The starting design was a nanobody modeled against the flagellar protein FliT from Ramlibacter, where it sat mainly on a helical surface.

Target sequence: MASGDKESPLRYYLALEGASREMLEAARSGDWDTVCRLEGACAVVIARLRRLNESQPLSDGEQPERLRILRAILVNDAEIRRIAGPGAESMERERGWPGPNITLH

Starting nanobody: QVQLVETGGGLVQPGGSLRLSCTASGFTLSDSNMNWVRQAPGKGLEWLSGISGGSGSTYYVDSVKGRFTISRDNAKNTLYLQMNSLQPDDTAVYFCAGGLAILPFLFGIWRYWGQGTQVTVSS

Modelled complex:
Amino acid sequence: MASGDKESPLRYYLALEGASREMLEAARSGDWDTVCRLEGACAVVIARLRRLNESQPLSDGEQPERLRILRAILVNDAEIRRIAGPGAESMERERGWPGPNITLH
Amino acid sequence: QVQLVETGGGLVQPGGSLRLSCTASGFTLSDSNMNWVRQAPGKGLEWLSGISGGSGSTYYVDSVKGRFTISRDNAKNTLYLQMNSLQPDDTAVYFCAGGLAILPFLFGIWRYWGQGTQVTVSS
């Protein structure tokens, strides 16, 4: 309530957590179309979250919820990859280009 | 060894068109969700479009709907982005990317990335 006039990064983290759960459910049912759509939606949210974090960073009191959300997303992501991949043992052989040098902000 | 290589960038006048290509080696494109992403000078990554593995359903960010078209040619193992009605704001390095998302710790959302190809829209 006290920060209701400002757009909060926590809303975006919560949206990413929700999308992560939907992606996992889609992966479990073999609905890779939904996974693809949600990957794109998450990329948009992440880009917006990065900009918002630069102008309105979370307070120290908000960091525990941010961390809880990030851990939940990582658990879901790991499970989605386990379901979708050729197999855990083949991930190392399929490592390709590391991508552009993208630094966390 | 998995590799993605983008080609087809260049200098184009406003209103012009370009077709970008992304050729994959070391895996079959149709087995993965694939995406186009861009990075404008001094800005972060912006997702543009995705195409699902298997069915080939396509998705776009609102700002490019109607102007950009993602497609793939499974026989050539190549992903395309047809870009029409280009404007100066479309100036960026364009990347193809694929594999499952790795959310937010790495900001490398996808596992495999190409090196990028420059698109410059200038009069």

No experiments were involved, and all structures and binding effects are computational predictions. Numbering runs sequentially along each chain rather than by an antibody scheme.

The binder's CDR2 gathered around target D33, hydrogen bonding to it through S52, S55 and S57 and to its backbone through Y59. Binder N33, in CDR1, and A101 and W110, in CDR3, met target E39. Further along, binder L103, F105 and I109 covered a nonpolar patch formed by target A43, I46, L70 and I73. Each trial was compared with the reference, the best design up to that point.

The first trial made S52T in CDR2, and the modeled complex suggested looser binding than in the starting design. The serine had hydrogen bonded to target D33 while lying against D33 and C36. Threonine keeps the hydroxyl, so its extra methyl may have crowded the site, although the variant could not be placed reliably.

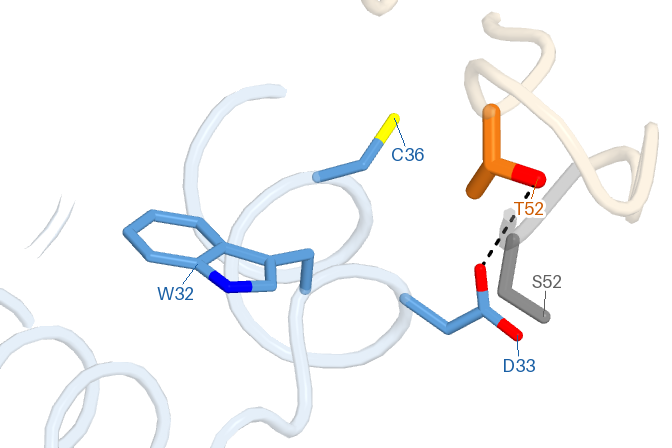
S52T beside target W32, D33 and C36, with the old side chain in gray, the new one in orange and target residues in blue. Throughout, dashed lines are the polar contacts of just the one model drawn; only those that persist from model to model count as bonds in the text.

R111E, in CDR3, was evaluated next, and the predicted effect was unfavorable. The arginine had sat near the like charge of target R81, but it had also touched target M91 and hydrogen bonded to its backbone. No dependable pose emerged; losing that donor perhaps outweighed any relief from repulsion.

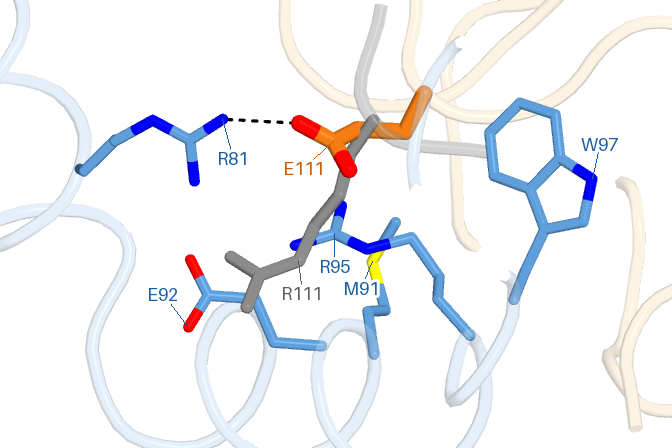
R111E with target R81, M91 and E92.

For N33R combined with L103Y, affinity was estimated to be lower than the reference's. Binder N33 had contacted target C36 and hydrogen bonded to E39, while binder L103 had rested on target I73. Both replacements were bulkier, but neither could be blamed individually.

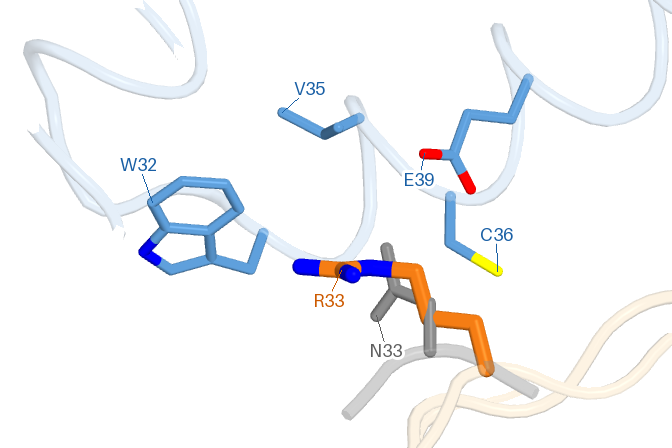
N33R near target V35, C36 and E39.

With N33M alone, binding was expected to go down. Methionine cannot replace the amide's hydrogen bond to target E39, a plausible cause, though its own contacts remained uncertain.

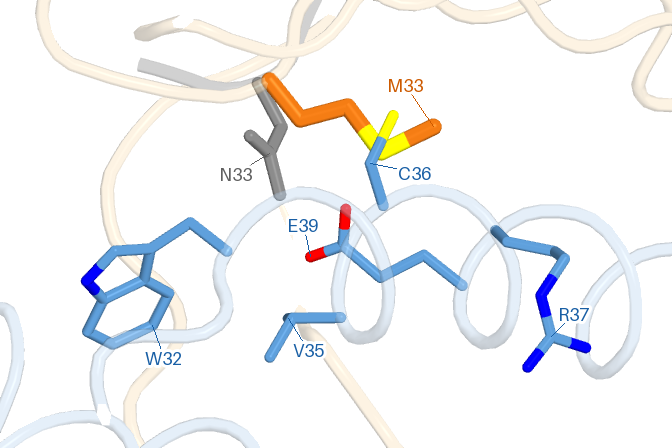
N33M among target W32, C36 and E39.

After L106P in CDR3, the binder was predicted to hold the target more tightly than the reference did. Neither residue made steady contact with the target, so local contacts did not explain the gain. The pose shifted, possibly because proline restricted the loop's backbone. The substitution was carried forward.

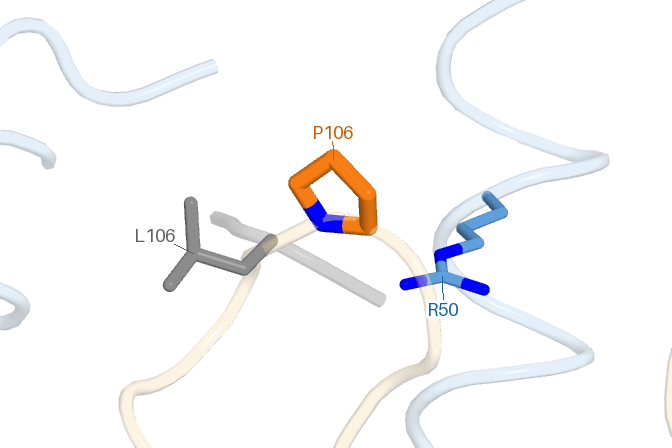
L106P and target R50.

Modeling of W110A, made on this new reference, suggested much looser binding. The tryptophan had lain against target E39 and A43 and hydrogen bonded to E39. Alanine offers neither the broad ring nor its NH donor, and the variant had no trustworthy pose.

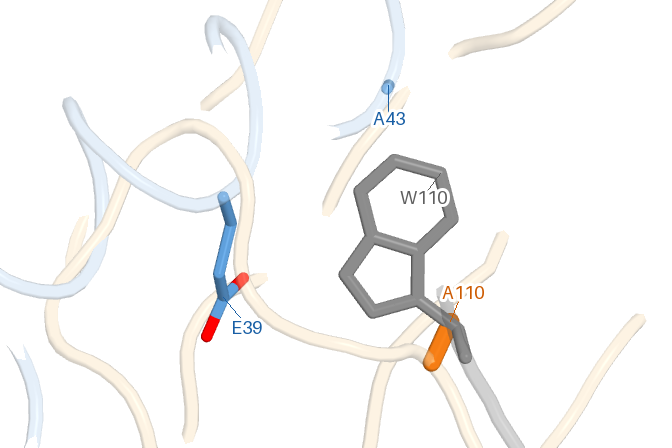
W110A beside target E39 and A43.

For Y59A in CDR2, the computed verdict was strongly unfavorable. The tyrosine had covered target C36 and R37 and hydrogen bonded to the backbone of D33. Truncation removed ring and hydroxyl together, leaving open which mattered more.

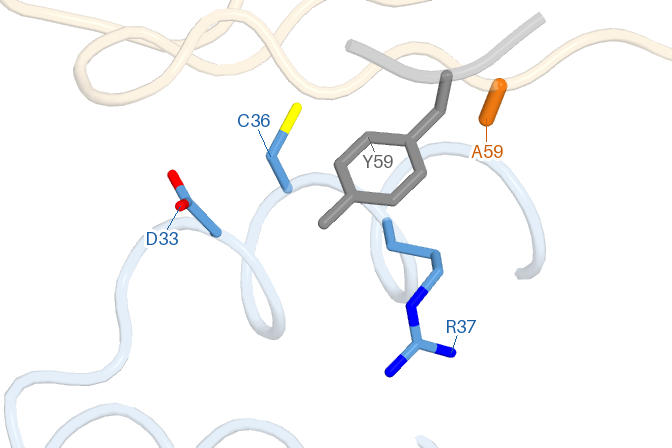
Y59A with target D33, C36 and R37.

The Y59F variant's affinity was estimated to be higher than the reference's. Phenylalanine gave up the hydrogen bond but packed against target D33, C36 and R37. Set beside the alanine result, this implied that the ring was the useful part. The pose also moved, and binder Y112 exchanged contact with target M91 for a hydrogen bond to E92, so the gain may not have been wholly local. F59 joined P106 in the reference.

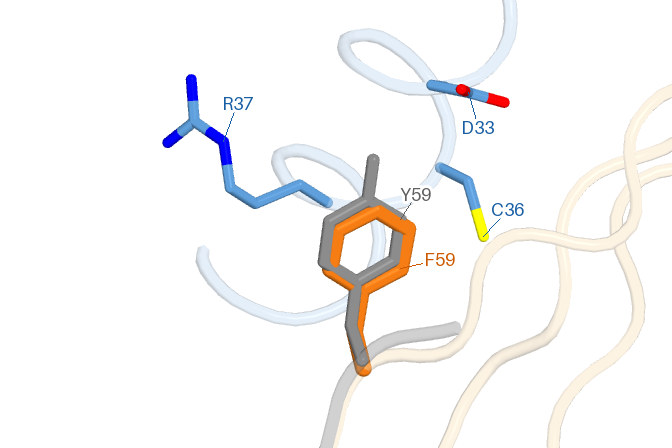
Y59F with target D33, C36 and R37.

With N33Y applied, binding was predicted to fall sharply. The asparagine had fitted against target C36 and E39, hydrogen bonding to the latter. Tyrosine can also donate a hydrogen bond, but its hydroxyl lies beyond a rigid ring that probably did not fit here.

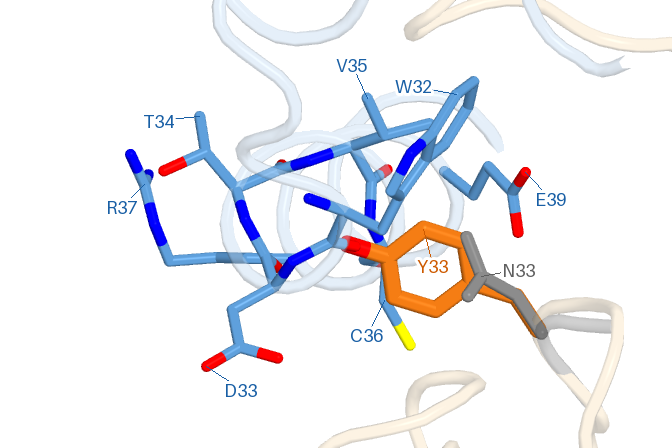
Binder N33Y among target W32, D33, C36 and E39.

After W110P, the binder's modeled hold was far looser than the reference's. Proline could not reproduce the indole's hydrogen bond to target E39 or its coverage of E39 and A43, and it may also have distorted CDR3.

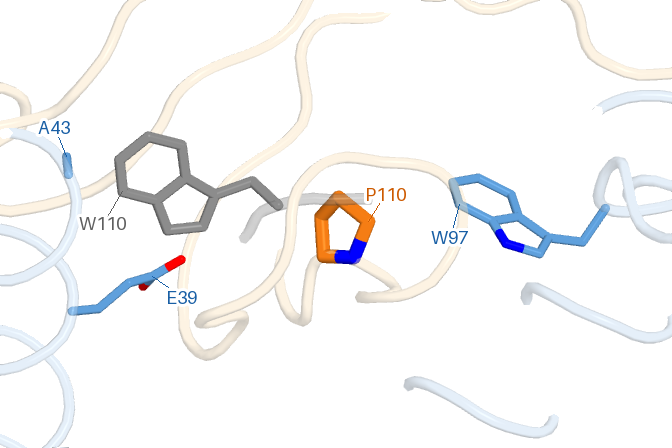
W110P near target E39, A43 and W97.

The model suggested that G50K, in CDR2, greatly loosened binding. The glycine had only grazed target C36. No reliable pose was obtained for lysine, but a long, charged side chain may have had no room where the binder's backbone came so near the target.

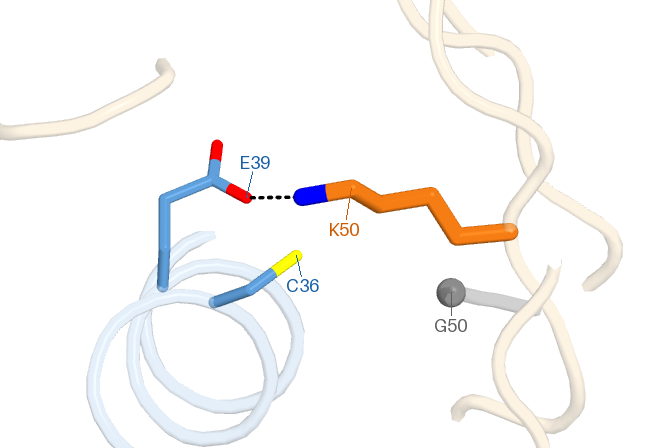
G50K with target C36 and E39.

N33F was evaluated, and the prediction was strongly unfavorable. The amide that had touched target C36 and bonded to E39 became a ring with no donor. Together with methionine and tyrosine, this pointed to a site suited to a small polar residue.

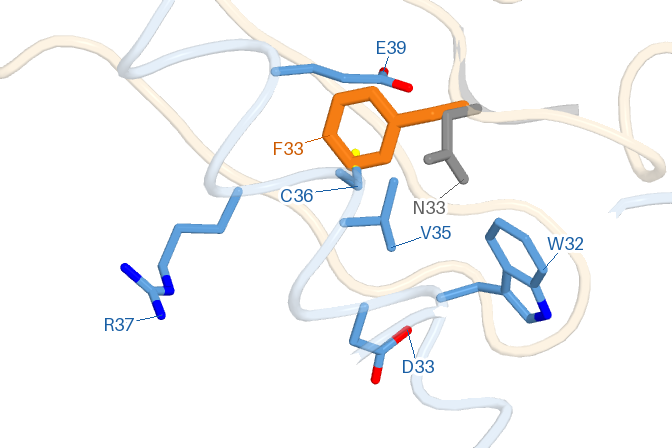
N33F beside target W32, C36 and E39.

Affinity for the S52F variant was estimated to be far below the reference's. The substitution removed the hydroxyl that bonded to target D33 and added bulk beside D33 and C36. Since even threonine had fared worse than serine, limited space was a likely factor.

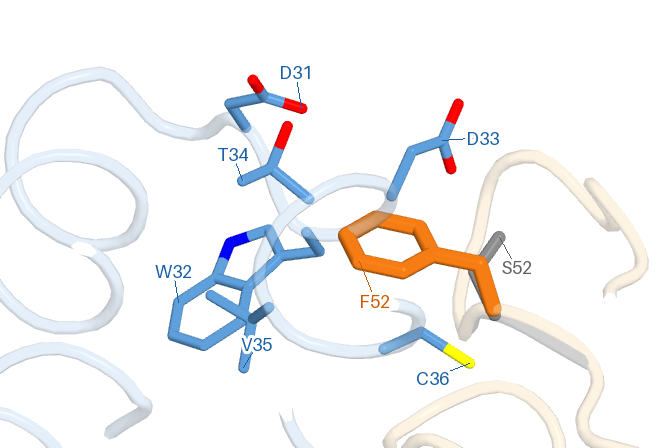
S52F among target W32, D33 and C36.

When P106L and W110L were applied together, binding was expected to drop steeply. Binder P106 had only brushed target I46 and R50, whereas W110 had engaged target E39 and A43. The earlier results at position 110 made loss of the indole a reasonable suspect, but this trial did not separate the substitutions.

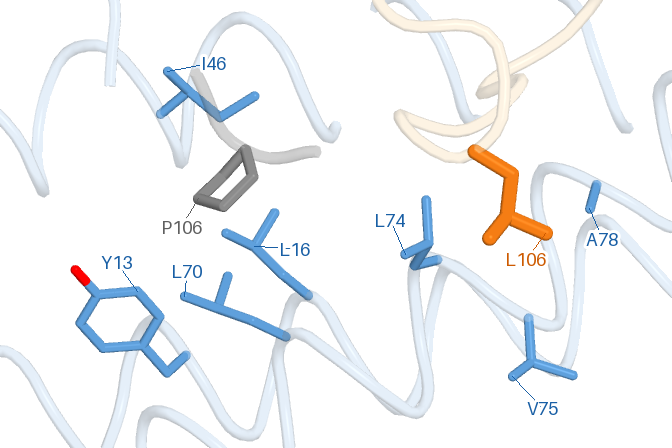
P106L with target Y13, L16, I46 and L70.

After W110A was tried again, now with F59 present, the predicted hold was much looser than the reference's. The change in CDR2 had apparently not made the tryptophan's packing on target A43 and E39, or its bond to E39, dispensable.

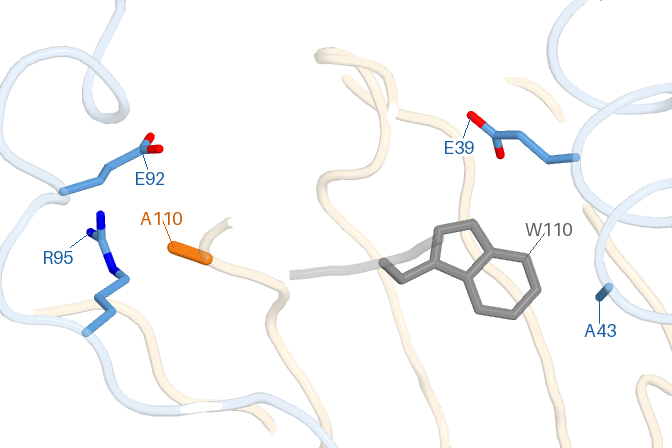
W110A with target E39, A43, E92 and R95.

The modeled complex suggested that P104A, in CDR3, tightened binding. Neither proline nor alanine touched the target consistently; the pose shifted, and binder Y112 lost its hydrogen bond to target E92. These contacts did not account for the gain, though a freer backbone may have let the loop settle differently. A104 was kept alongside F59 and P106.

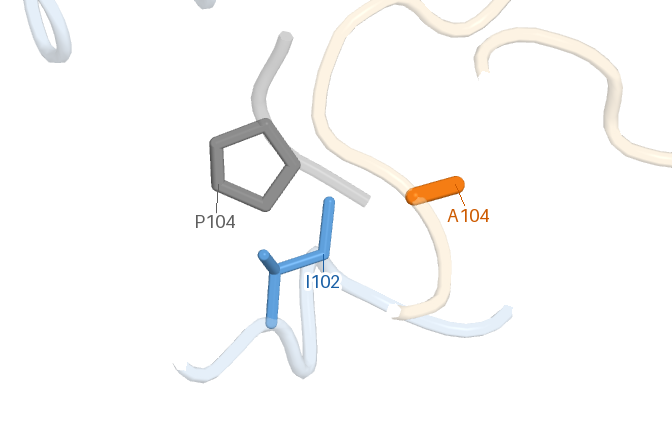
Binder P104A and target I102.

The CDR3 pair G99N and R111Y received a strongly unfavorable prediction. Binder G99 had made no lasting target contact, while R111 by now lay against target E92 and W97 and formed a salt bridge with E92. Tyrosine removed that charge, and asparagine may have strained the loop; either could have contributed.

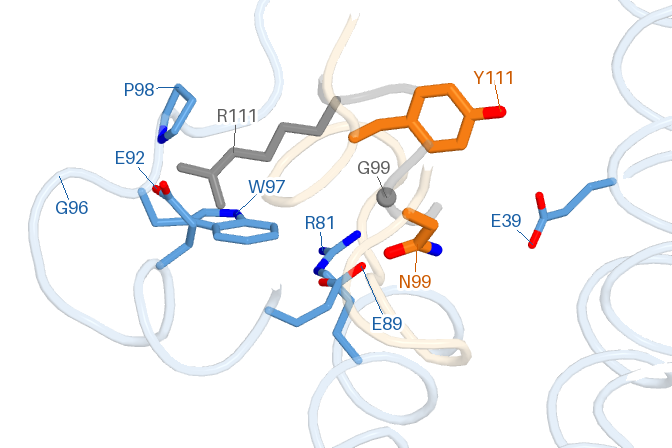
G99N and R111Y near target E39, R81, E92 and W97.

The variant carrying N33K and L103V had an estimated affinity far lower than the reference's. Beforehand, binder N33 had touched only target C36, and L103 had rested on target I73. Lysine may have been too long or valine too short, but without a credible pose the cause stayed unresolved.

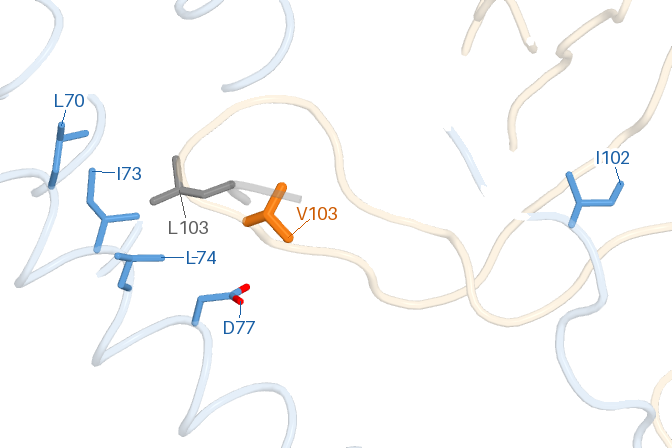
L103V beside target L70, I73, L74 and D77.

With F105N and P106L applied in CDR3, binding was predicted to go up. Both old residues had merely skimmed target R50. N105 made no steady contact, but L106 packed against target I46 and L70, and its backbone hydrogen bonded to R50. Leucine had made no such contacts in the starting design, so its value probably depended on the surrounding loop. The substitutions were not isolated from each other, and both were kept.

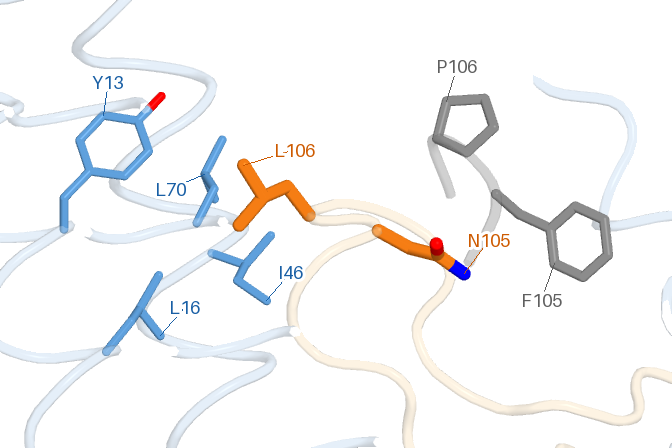
F105N and P106L with target Y13, L16, I46 and L70.

That variant was the best of the series, with predicted binding far better than the start's. It differed from the start by Y59F, P104A and F105N, position 106 having returned to leucine.

Final nanobody: QVQLVETGGGLVQPGGSLRLSCTASGFTLSDSNMNWVRQAPGKGLEWLSGISGGSGSTFYVDSVKGRFTISRDNAKNTLYLQMNSLQPDDTAVYFCAGGLAILANLFGIWRYWGQGTQVTVSS

Its interface was modeled with confidence. CDR2 still surrounded target D33, but CDR3 sat differently: binder L103 now lay against target S20, M23 and C42, binder A104 touched target L74, and the backbones of both hydrogen bonded to target D77.

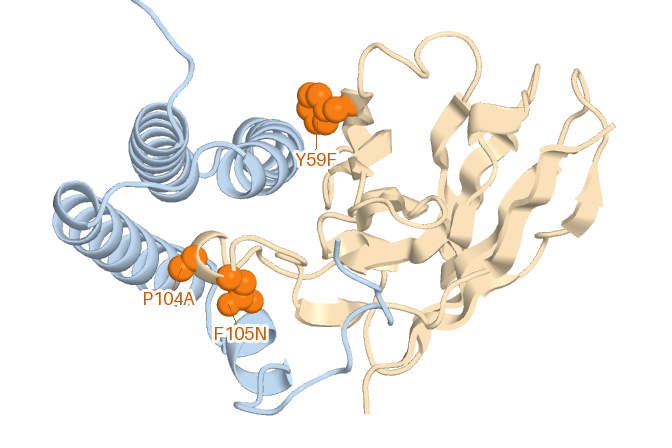
The whole final complex, with the target in pale blue, the binder in pale orange and side chains that differ from the start as orange spheres.

Taken together, the predictions favored a binder that met the target's acidic residues with well-fitted donors and covered the neighboring helical surface with nonpolar groups. Around target D33, C36 and R37, that meant serines at binder positions 52, 55 and 57 and an aromatic ring at 59, with phenylalanine preferred to tyrosine. At target E39, it meant the binder's W110 and the backbone of A101. Binder leucines at 100, 103 and 106, supported by framework W47, supplied much of the remaining packing, and the best-ranked loop paired them with alanine at 104 and asparagine at 105. The predictions disfavored enlarging binder N33, G50 or S52, removing the ring at 59, and replacing W110 or R111, even though R111 made no steady contact in the final model.